Engineer: The target is the Tle cognate immunity protein 4 C-terminal domain-containing protein from Acanthopleuribacteraceae: MKLTIVPFRGVGPIQFGMSREEVRKTMPERAEPFRKNMFSLTDTDDFKDHRIHVFYSAQDDTAEAIEIWQPAKPLLGGETLLDKPYAQLLKELQETDPDLEIENPGEVTSHRLGICVWAPTADSEPWRPARSVLAFAKTYWDGFAEQRADAVNTLLKRLGEQ

The starting minibinder is: MKDFKYFLRRLENAHSPDAAAEALIKIFRKYPELFDALIKALSEAQLEAMLDYLKHSKDNNGDDDEEAEILKEIIEKVEKALEELEQ

Co-folded model of the target and the binder:
């Protein structure tokens, strides 16, 4: 299966906006549902053999983000993302997107390219490839930040009360 | 406490289960008493979700020495907390 990222459209046979049923029918592997983190409102589909996670919108259960991780070989614009040193990838991303968001050395987001790259060893081993890339729909971020802020603030309040 | 809030927000903002697990490991190591308080403050649904992604991350990362052992310990704490809620 060829894992070509088309910015804001999809990855390989999976397109943003597909229903969970359509994604599962498209994939030759059986999905394993799981929760991405403790604040998630919907299940993520794991296609472990393909190294793909599909994240779905809480509002309509359609695909809104797709994560690909090692050793899968996603492509963007004909260029490999996870087969080159992270330091090289980061430099190329900074040159392509002057508005690249850098949370920390190993966690960067390009809203122009519709991807987020995660490289947990960026500080200690910048020559190693990134571990994963997330491709996302244009609407992925619209409700995300508001929900996140509420959940953490609620939890911190409970910790203070207890 | 400043670092605890930072790691908690990192956990919330994580784009992947591995990134979420990493943030949780850092909370566990640096703030073990606050970690225990966090577990007690979570709902049953949140604990089930936590167990779910931690097991998923552990299975996907294989035998990463120290982190795999820490993940196992965290999973045991979450399982124990879920058992206590069933009482």
């Amino acid at each position: 299966m060829k894992l070509t990222i088309v910015p804001f459209r999809g990855v390989g046979p999976i397109q943003f906006g597909m229903s969970r049923e359509e994604v599962r029918k498209t994939m030759p592997e059986r999905a394993e549902p799981f929760r991405k983190n403790m604040f998630s409102l919907t299940d993520t589909d794991d296609f472990k053999d393909h190294r793909i996670h599909v994240f779905y919108s809480a509002q309509d259960d359609t695909a809104e983000a797709i994560e690909i991780w090692q050793p899968a070989k996603p492509l963007l614009g004909g260029e490999t993302l996870l087969d080159k040193p992270y330091a090289q990838l980061l430099k190329e991303l900074q040159e392509t997107d002057p508005d690249l968001e850098i949370e920390n050395p190993g966690e960067v987001t390009s809203h122009r390219l519709g991807i987020c790259v995660w490289a947990p060893t960026a500080d200690s081993e910048p020559w190693r490839p990134a571990r994963s890339v997330l491709a996302f729909a244009k609407t992925y971020w619209d409700g995300f930040a508001e929900q996140r802020a509420d959940a953490v603030n609620t939890l911190l309040k409970r910790l203070g009360e207890q | 406490m400043k670092d605890f809030k930072y790691f908690l927000r990192r956990l919330e903002n994580a784009h992947s289960p591995d990134a979420a697990a990493e943030a949780l490991i850092k909370i566990f190591r640096k703030y073990p008493e606050l970690f225990d308080a966090l577990i007690k403050a979570l709902s049953e649904a949140q604990l089930e979700a936590m167990l779910d992604y931690l097991k998923h991350s552990k299975d996907n990362n294989g035998d990463d020495d120290e982190e795999a052992e820490i993940l196992k310990e965290i999973i045991e704490k979450v399982e124990k907390a879920l058992e206590e809620l069933e009482q």

All structures and outcomes here are computed, not measured by experiment.

The first step is Arg10Leu, where the binder's arginine forms a salt bridge with target Glu107. Does it hurt or help binding?

Analyst: Neither, in the prediction. Leucine only grazes target Glu103, so the bridge seems dispensable. The starting design remains the parent sequence.

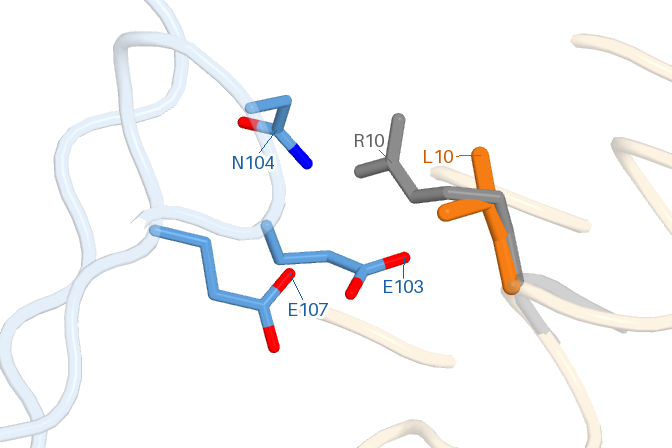
Arg10Leu near target Glu103 and Glu107, with the old side chain gray, the new one orange and target residues blue. In every panel, a dashed line is a polar contact in that particular model; the text follows the consensus of the predictions, so the two can differ.

Engineer: Binder Glu12 lies against target Phe39, Arg148 and Val152 and hydrogen-bonds to Ala149's backbone. Is Glu12Leu an upgrade?

Analyst: More of a predicted sidegrade, so it is dropped. Leucine reaches target Met38, Ala151 and Leu155, but neighboring binder residues lose contacts, perhaps cancelling the gain.

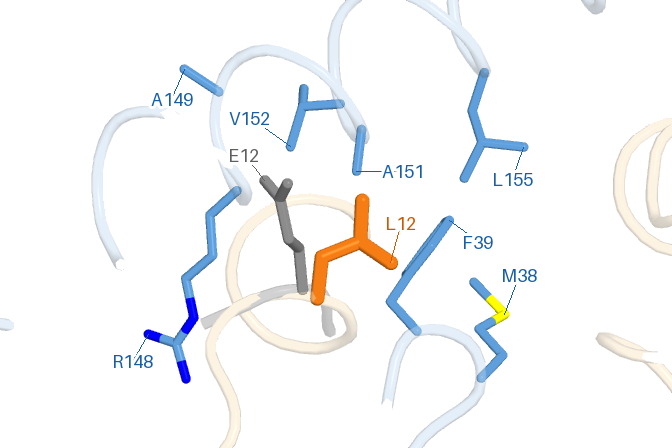
Glu12Leu among target Met38, Phe39, Val152 and Leu155.

Engineer: Binder Gln46 just brushes target Met38 and Phe39. With Gln46Gly, is binding tightened or loosened?

Analyst: Loosened, by the look of the model, and we keep glutamine. The variant cannot be placed confidently on the target. Glycine may destabilize the binder's fourth helix.

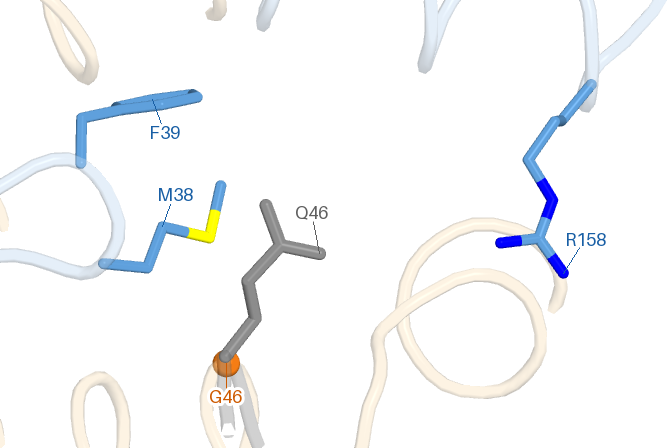
Gln46Gly near target Met38, Phe39 and Arg158.

Engineer: Binder Ala19 rests on target Trp118. Would Ala19Gln hurt how the binder sticks?

Analyst: No, it is predicted to help, and becomes the parent sequence. Glutamine stays on Trp118, perhaps covering more of the ring, while binder His15 gains hydrogen bonds to target Lys36 and Tyr140.

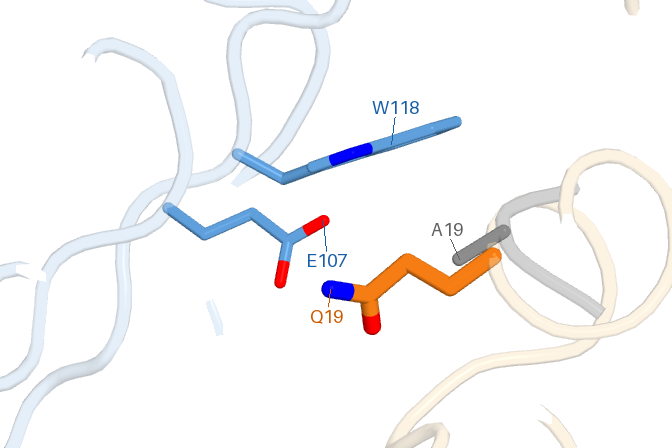
Ala19Gln beside target Glu107 and Trp118.

Engineer: Binder Lys40 hardly reaches target Gln162. Does Lys40Arg leave affinity intact?

Analyst: Yes, predicted affinity is intact. Arginine finds no lasting contact, suggesting a peripheral position. Lysine stays.

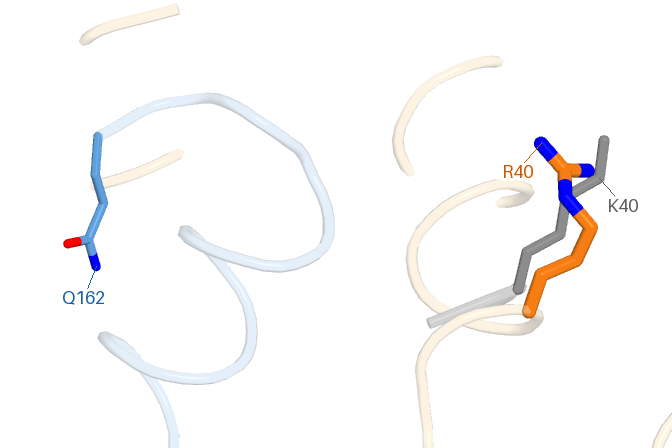
Lys40Arg near target Gln162.

Engineer: Binder Ser16 hydrogen-bonds to target Glu67. Is the Ser16Asn variant a poorer binder than the parent sequence?

Analyst: No, it is modelled as equivalent. Asparagine keeps that bond, so either small polar residue seems adequate. Serine stays.

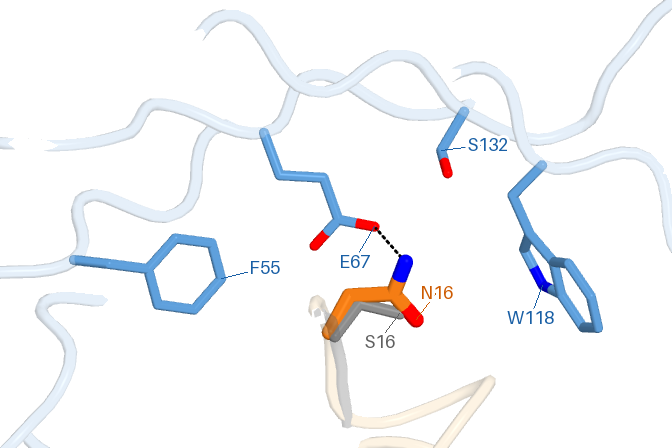
Ser16Asn beside target Glu67, Trp118 and Ser132.

Engineer: Next is Asn13Val+His15Ile+Ala45Glu. Binder Asn13 grazes target Phe144, and Ala45 has no stable partner. His15 touches target Leu134, Tyr140, Trp141 and Phe144, with hydrogen bonds to Tyr140 and Lys36. Does this hurt or help?

Analyst: It helps, in the prediction, and all three carry forward. Ile15 settles on target Cys116, Trp118 and Leu134, Glu45 pairs with target Arg35, and Val13 makes little contact. Both the hydrophobic fit and the salt bridge could contribute, but their effects cannot be separated.

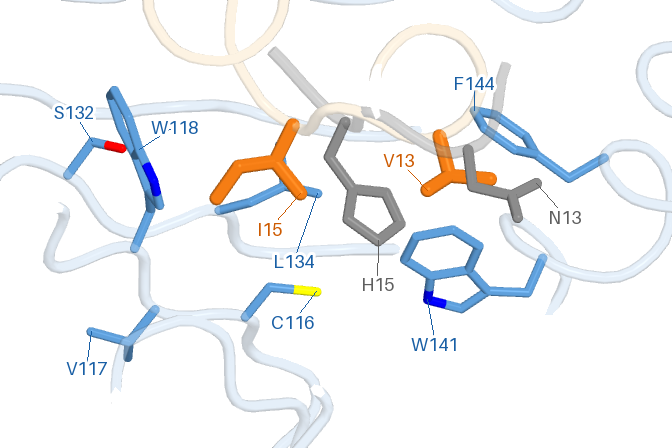
His15Ile+Asn13Val near target Cys116, Trp118, Leu134 and Phe144.

Engineer: Binder Pro17 sits against target Phe34 and His53. Is Pro17Ala an upgrade?

Analyst: No, a predicted downgrade, so proline stays. Alanine only skims target Phe34 and Lys36. The proline ring probably both fills this spot and steadies the start of the binder's second helix.

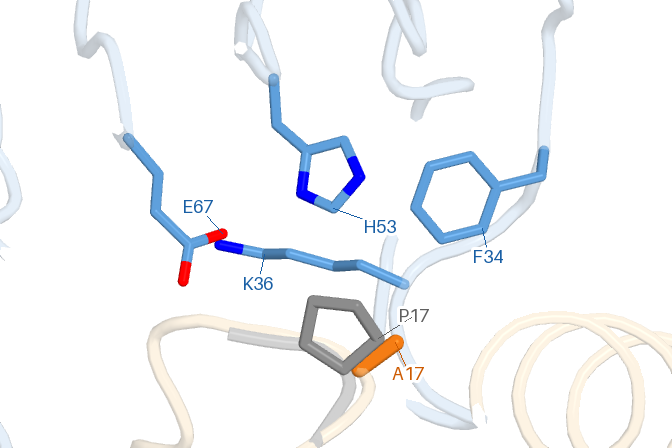
Pro17Ala near target Phe34, Lys36 and His53.

Engineer: Binder Ile15 contacts target Cys116, Trp118 and Leu134, while Asp52 touches target Phe34 and hydrogen-bonds to Arg35's backbone. With Ile15His+Asp52Leu, is binding tightened or loosened?

Analyst: Loosened, according to the model, and both are discarded. Histidine returns to the target's Tyr140 and Trp141, leaving Cys116 and Trp118. Leucine keeps Phe34 but cannot make the hydrogen bond. Either loss could be responsible.

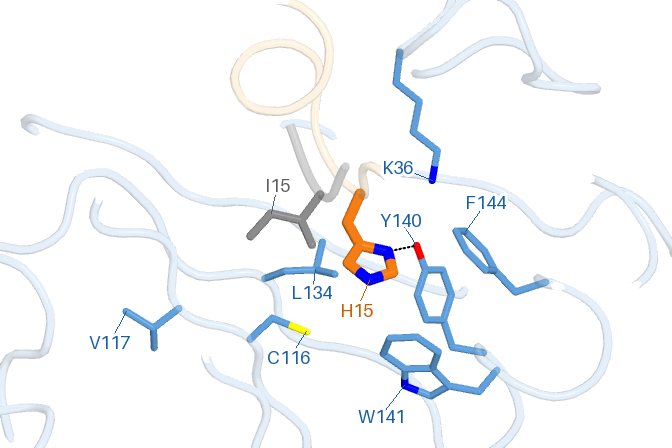
Ile15His among target Cys116, Leu134, Tyr140 and Trp141.

Engineer: Binder Ser16 bonds to target Glu67, and Leu42 nestles against target Met38 and Leu155. Would Ser16Arg+Leu42Ala hurt?

Analyst: Yes, it is predicted to hurt badly, and neither is kept. Arginine forms a salt bridge with Glu67 and hydrogen bonds to target Cys116 and Ser132, but alanine nearly loses Met38 and Leu155. Lost hydrophobic packing is a plausible cause, though the bulky arginine may share the blame.

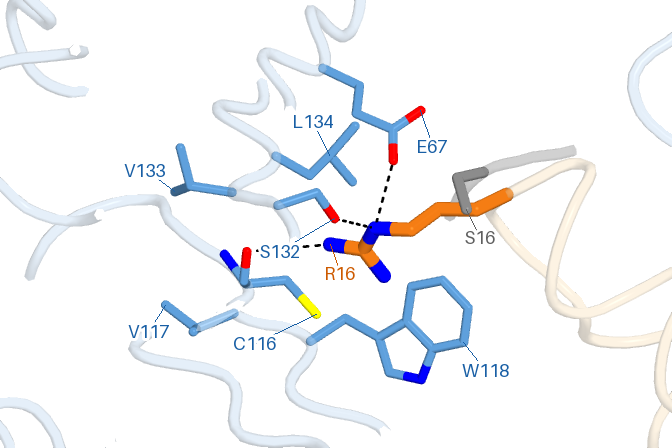
Ser16Arg among target Glu67, Cys116, Trp118 and Ser132.

Engineer: Binder Glu12 still lies on target Phe39, Arg148 and Val152. Does Glu12Tyr leave affinity intact?

Analyst: Yes, computed affinity is about the same, so glutamate stays. Tyrosine trades Val152 for target Gln147 and Ala151. With leucine also tolerated, this position seems permissive.

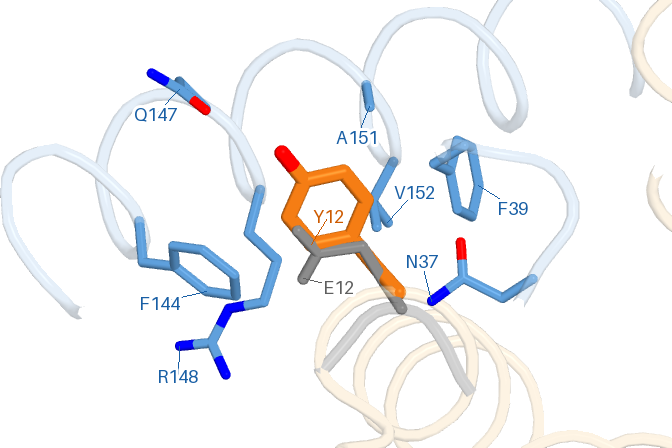
Glu12Tyr among target Phe39, Gln147, Arg148 and Ala151.

Engineer: Binder Leu11 touches target Asn37, Met38 and Phe39, and its backbone hydrogen-bonds to Asn37. Is the Leu11Val variant a poorer binder?

Analyst: No, it is predicted to bind better and becomes the parent sequence. Valine keeps the same partners, so the contacts offer no clear explanation. A shorter side chain may simply fit this loop more comfortably.

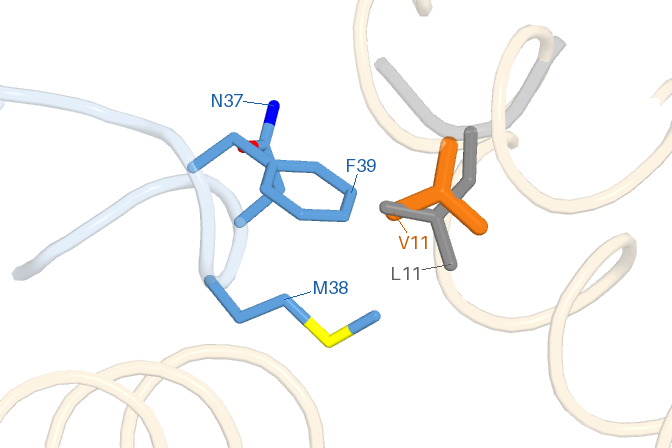
Leu11Val against target Asn37, Met38 and Phe39.

Engineer: Binder Glu12 contacts target Phe39, Arg148 and Val152, and Val13 touches target Phe144. Does Glu12Tyr+Val13Asp hurt or help?

Analyst: It helps, the model says, and both are kept. Tyrosine spreads across target Phe39, Phe144, Gln147, Arg148 and Ala151, while aspartate forms a salt bridge with Arg148. Tyrosine alone was neutral in an earlier parent sequence, which points to the aspartate or the combination.

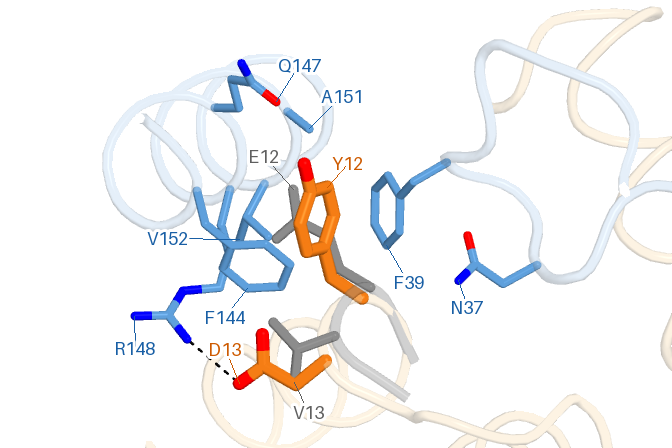
Glu12Tyr+Val13Asp near target Phe39, Phe144 and Arg148.

Engineer: Binder Gln19 rests on target Trp118 and now hydrogen-bonds to Glu107. Asp52 still holds target Phe34 and the Arg35 backbone. Is Gln19Arg+Asp52Ala an upgrade?

Analyst: No, a predicted downgrade, and it is dropped. Arginine keeps Trp118 and makes a salt bridge with Glu107, but alanine almost lets go of its partners. Both variants lacking Asp52 fare worse, hinting that its hydrogen bond matters, though neither isolates it.

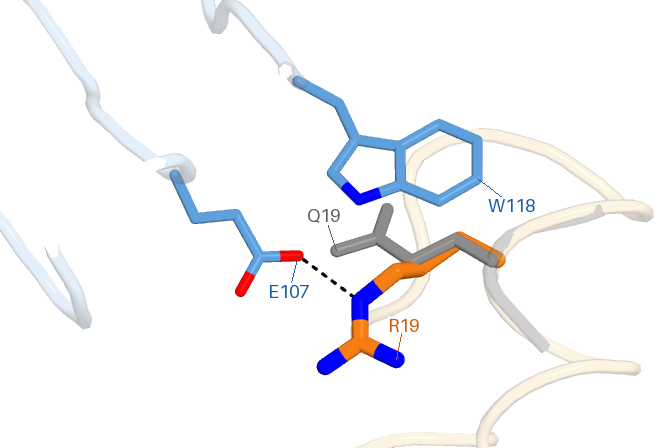
Gln19Arg beside target Glu107 and Trp118.

Engineer: Binder Tyr53 lies along target Lys36, Asn37 and Met38. With Tyr53Asn, is binding tightened or loosened?

Analyst: Tightened, by the look of the prediction, giving a new parent sequence. Asparagine hydrogen-bonds to the Lys36 backbone, and binder Leu24 and Leu38 now reach target Met38. Removing the ring may let this target loop sit closer.

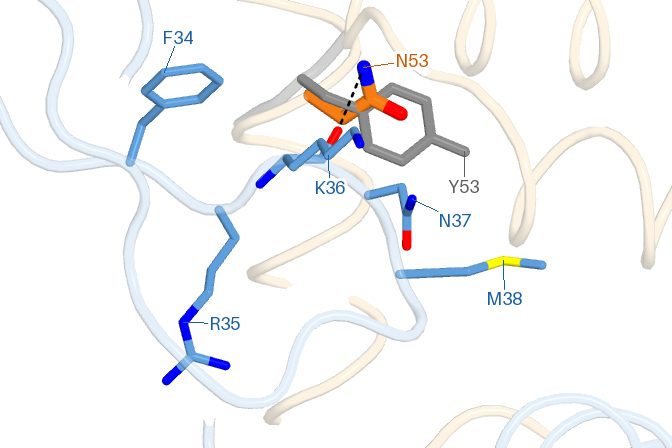
Tyr53Asn along target Lys36, Asn37 and Met38.

Engineer: Binder Leu42 contacts target Met38 and Leu155. Would Leu42Met hurt?

Analyst: No, the model shows no real effect. Methionine keeps both partners, so a similarly sized hydrophobic residue seems sufficient. Leucine stays.

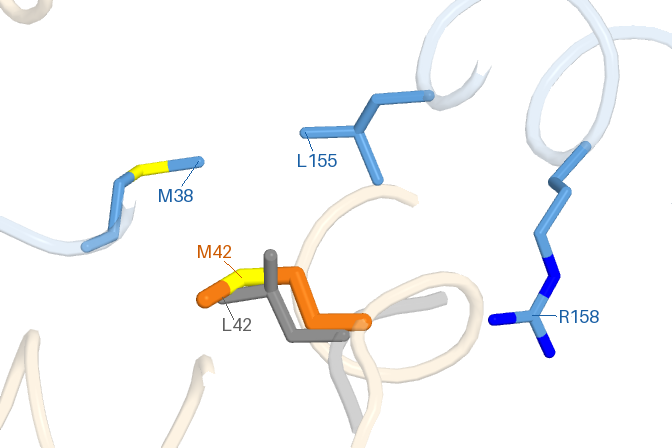
Leu42Met near target Met38, Leu155 and Arg158.

Engineer: Binder Phe4 covers target Leu156 and Leu159. His56 touches target Phe34 and Asp46 and hydrogen-bonds to His53. Does Phe4Leu+His56Pro leave affinity intact?

Analyst: No, predicted affinity drops, so neither is kept. Leucine reaches only Leu156, while proline has no lasting target contact and may distort the binder's fourth helix. Either substitution could account for the drop.

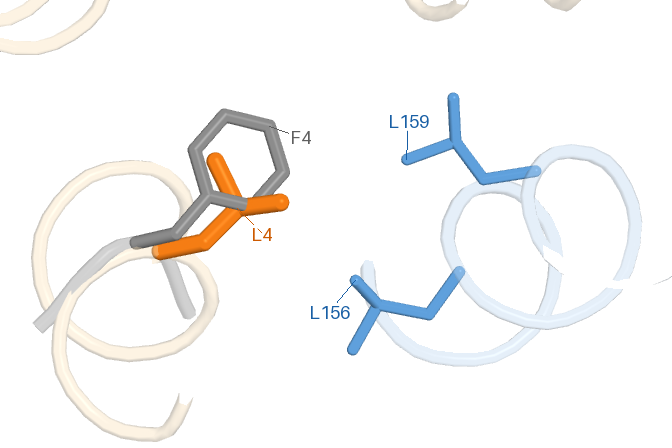
Phe4Leu beside target Leu156 and Leu159.

Engineer: Binder Lys40 still only brushes target Gln162. Is Lys40Arg, in this background, a poorer binder than the parent sequence?

Analyst: No, it is modelled as equivalent, and lysine stays. The residue's backbone now hydrogen-bonds to Gln162, but that peripheral contact apparently adds little.

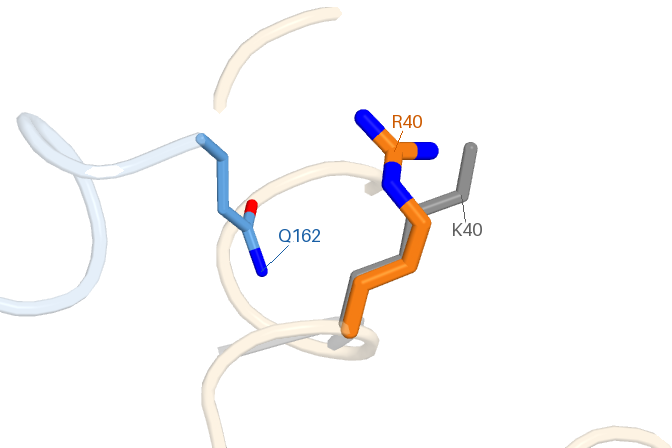
Lys40Arg beside target Gln162.

Engineer: Which design is best overall?

Analyst: The one carrying Leu11Val+Glu12Tyr+Asn13Asp+His15Ile+Ala19Gln+Ala45Glu+Tyr53Asn relative to the start. It is predicted to bind far better, with a confidently modelled interface: MKDFKYFLRRVYDAISPDQAAEALIKIFRKYPELFDALIKALSEEQLEAMLDNLKHSKDNNGDDDEEAEILKEIIEKVEKALEELEQ

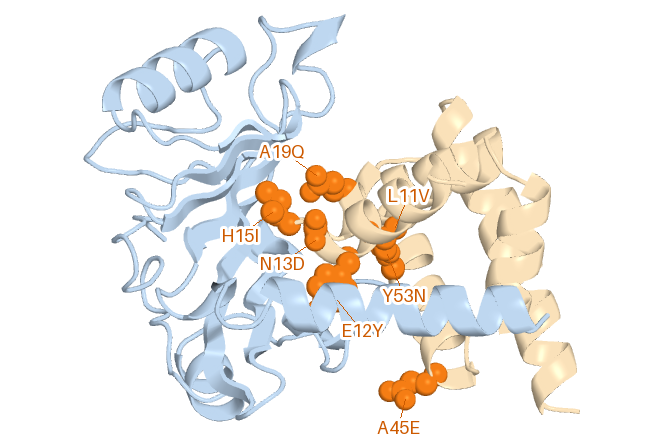
The final complex, with the target pale blue, the binder pale orange and side chains that differ from the start as orange spheres.

Engineer: What does this target want from a binder?

Analyst: The predictions favor hydrophobic cover for the target's Met38 and Phe39 loop and the helix bearing Leu155, Leu156 and Leu159. Binder Phe4, Leu8, a compact Val11 and leucine or methionine at 42 provide it. They also favor Ile15 and Gln19 against target Trp118, and Pro17 against target Phe34.

Around those patches, the favored design uses short polar side chains: Ser16 for target Glu67, Asp52 and Asn53 for the backbone of target Arg35 and Lys36, and His56 for target His53. Acidic Asp13 and Glu45 meet target Arg148 and Arg35. Support for positions 4, 13, 15, 45, 52 and 56 comes only from combined substitutions, while 10, 12 and 40 look tolerant.

The predictions argue against glycine or proline within the binder's fourth helix, alanine at 17 and probably 42, and tyrosine at 53. They also caution against counting on a new salt bridge to make up for packing or hydrogen bonds lost elsewhere.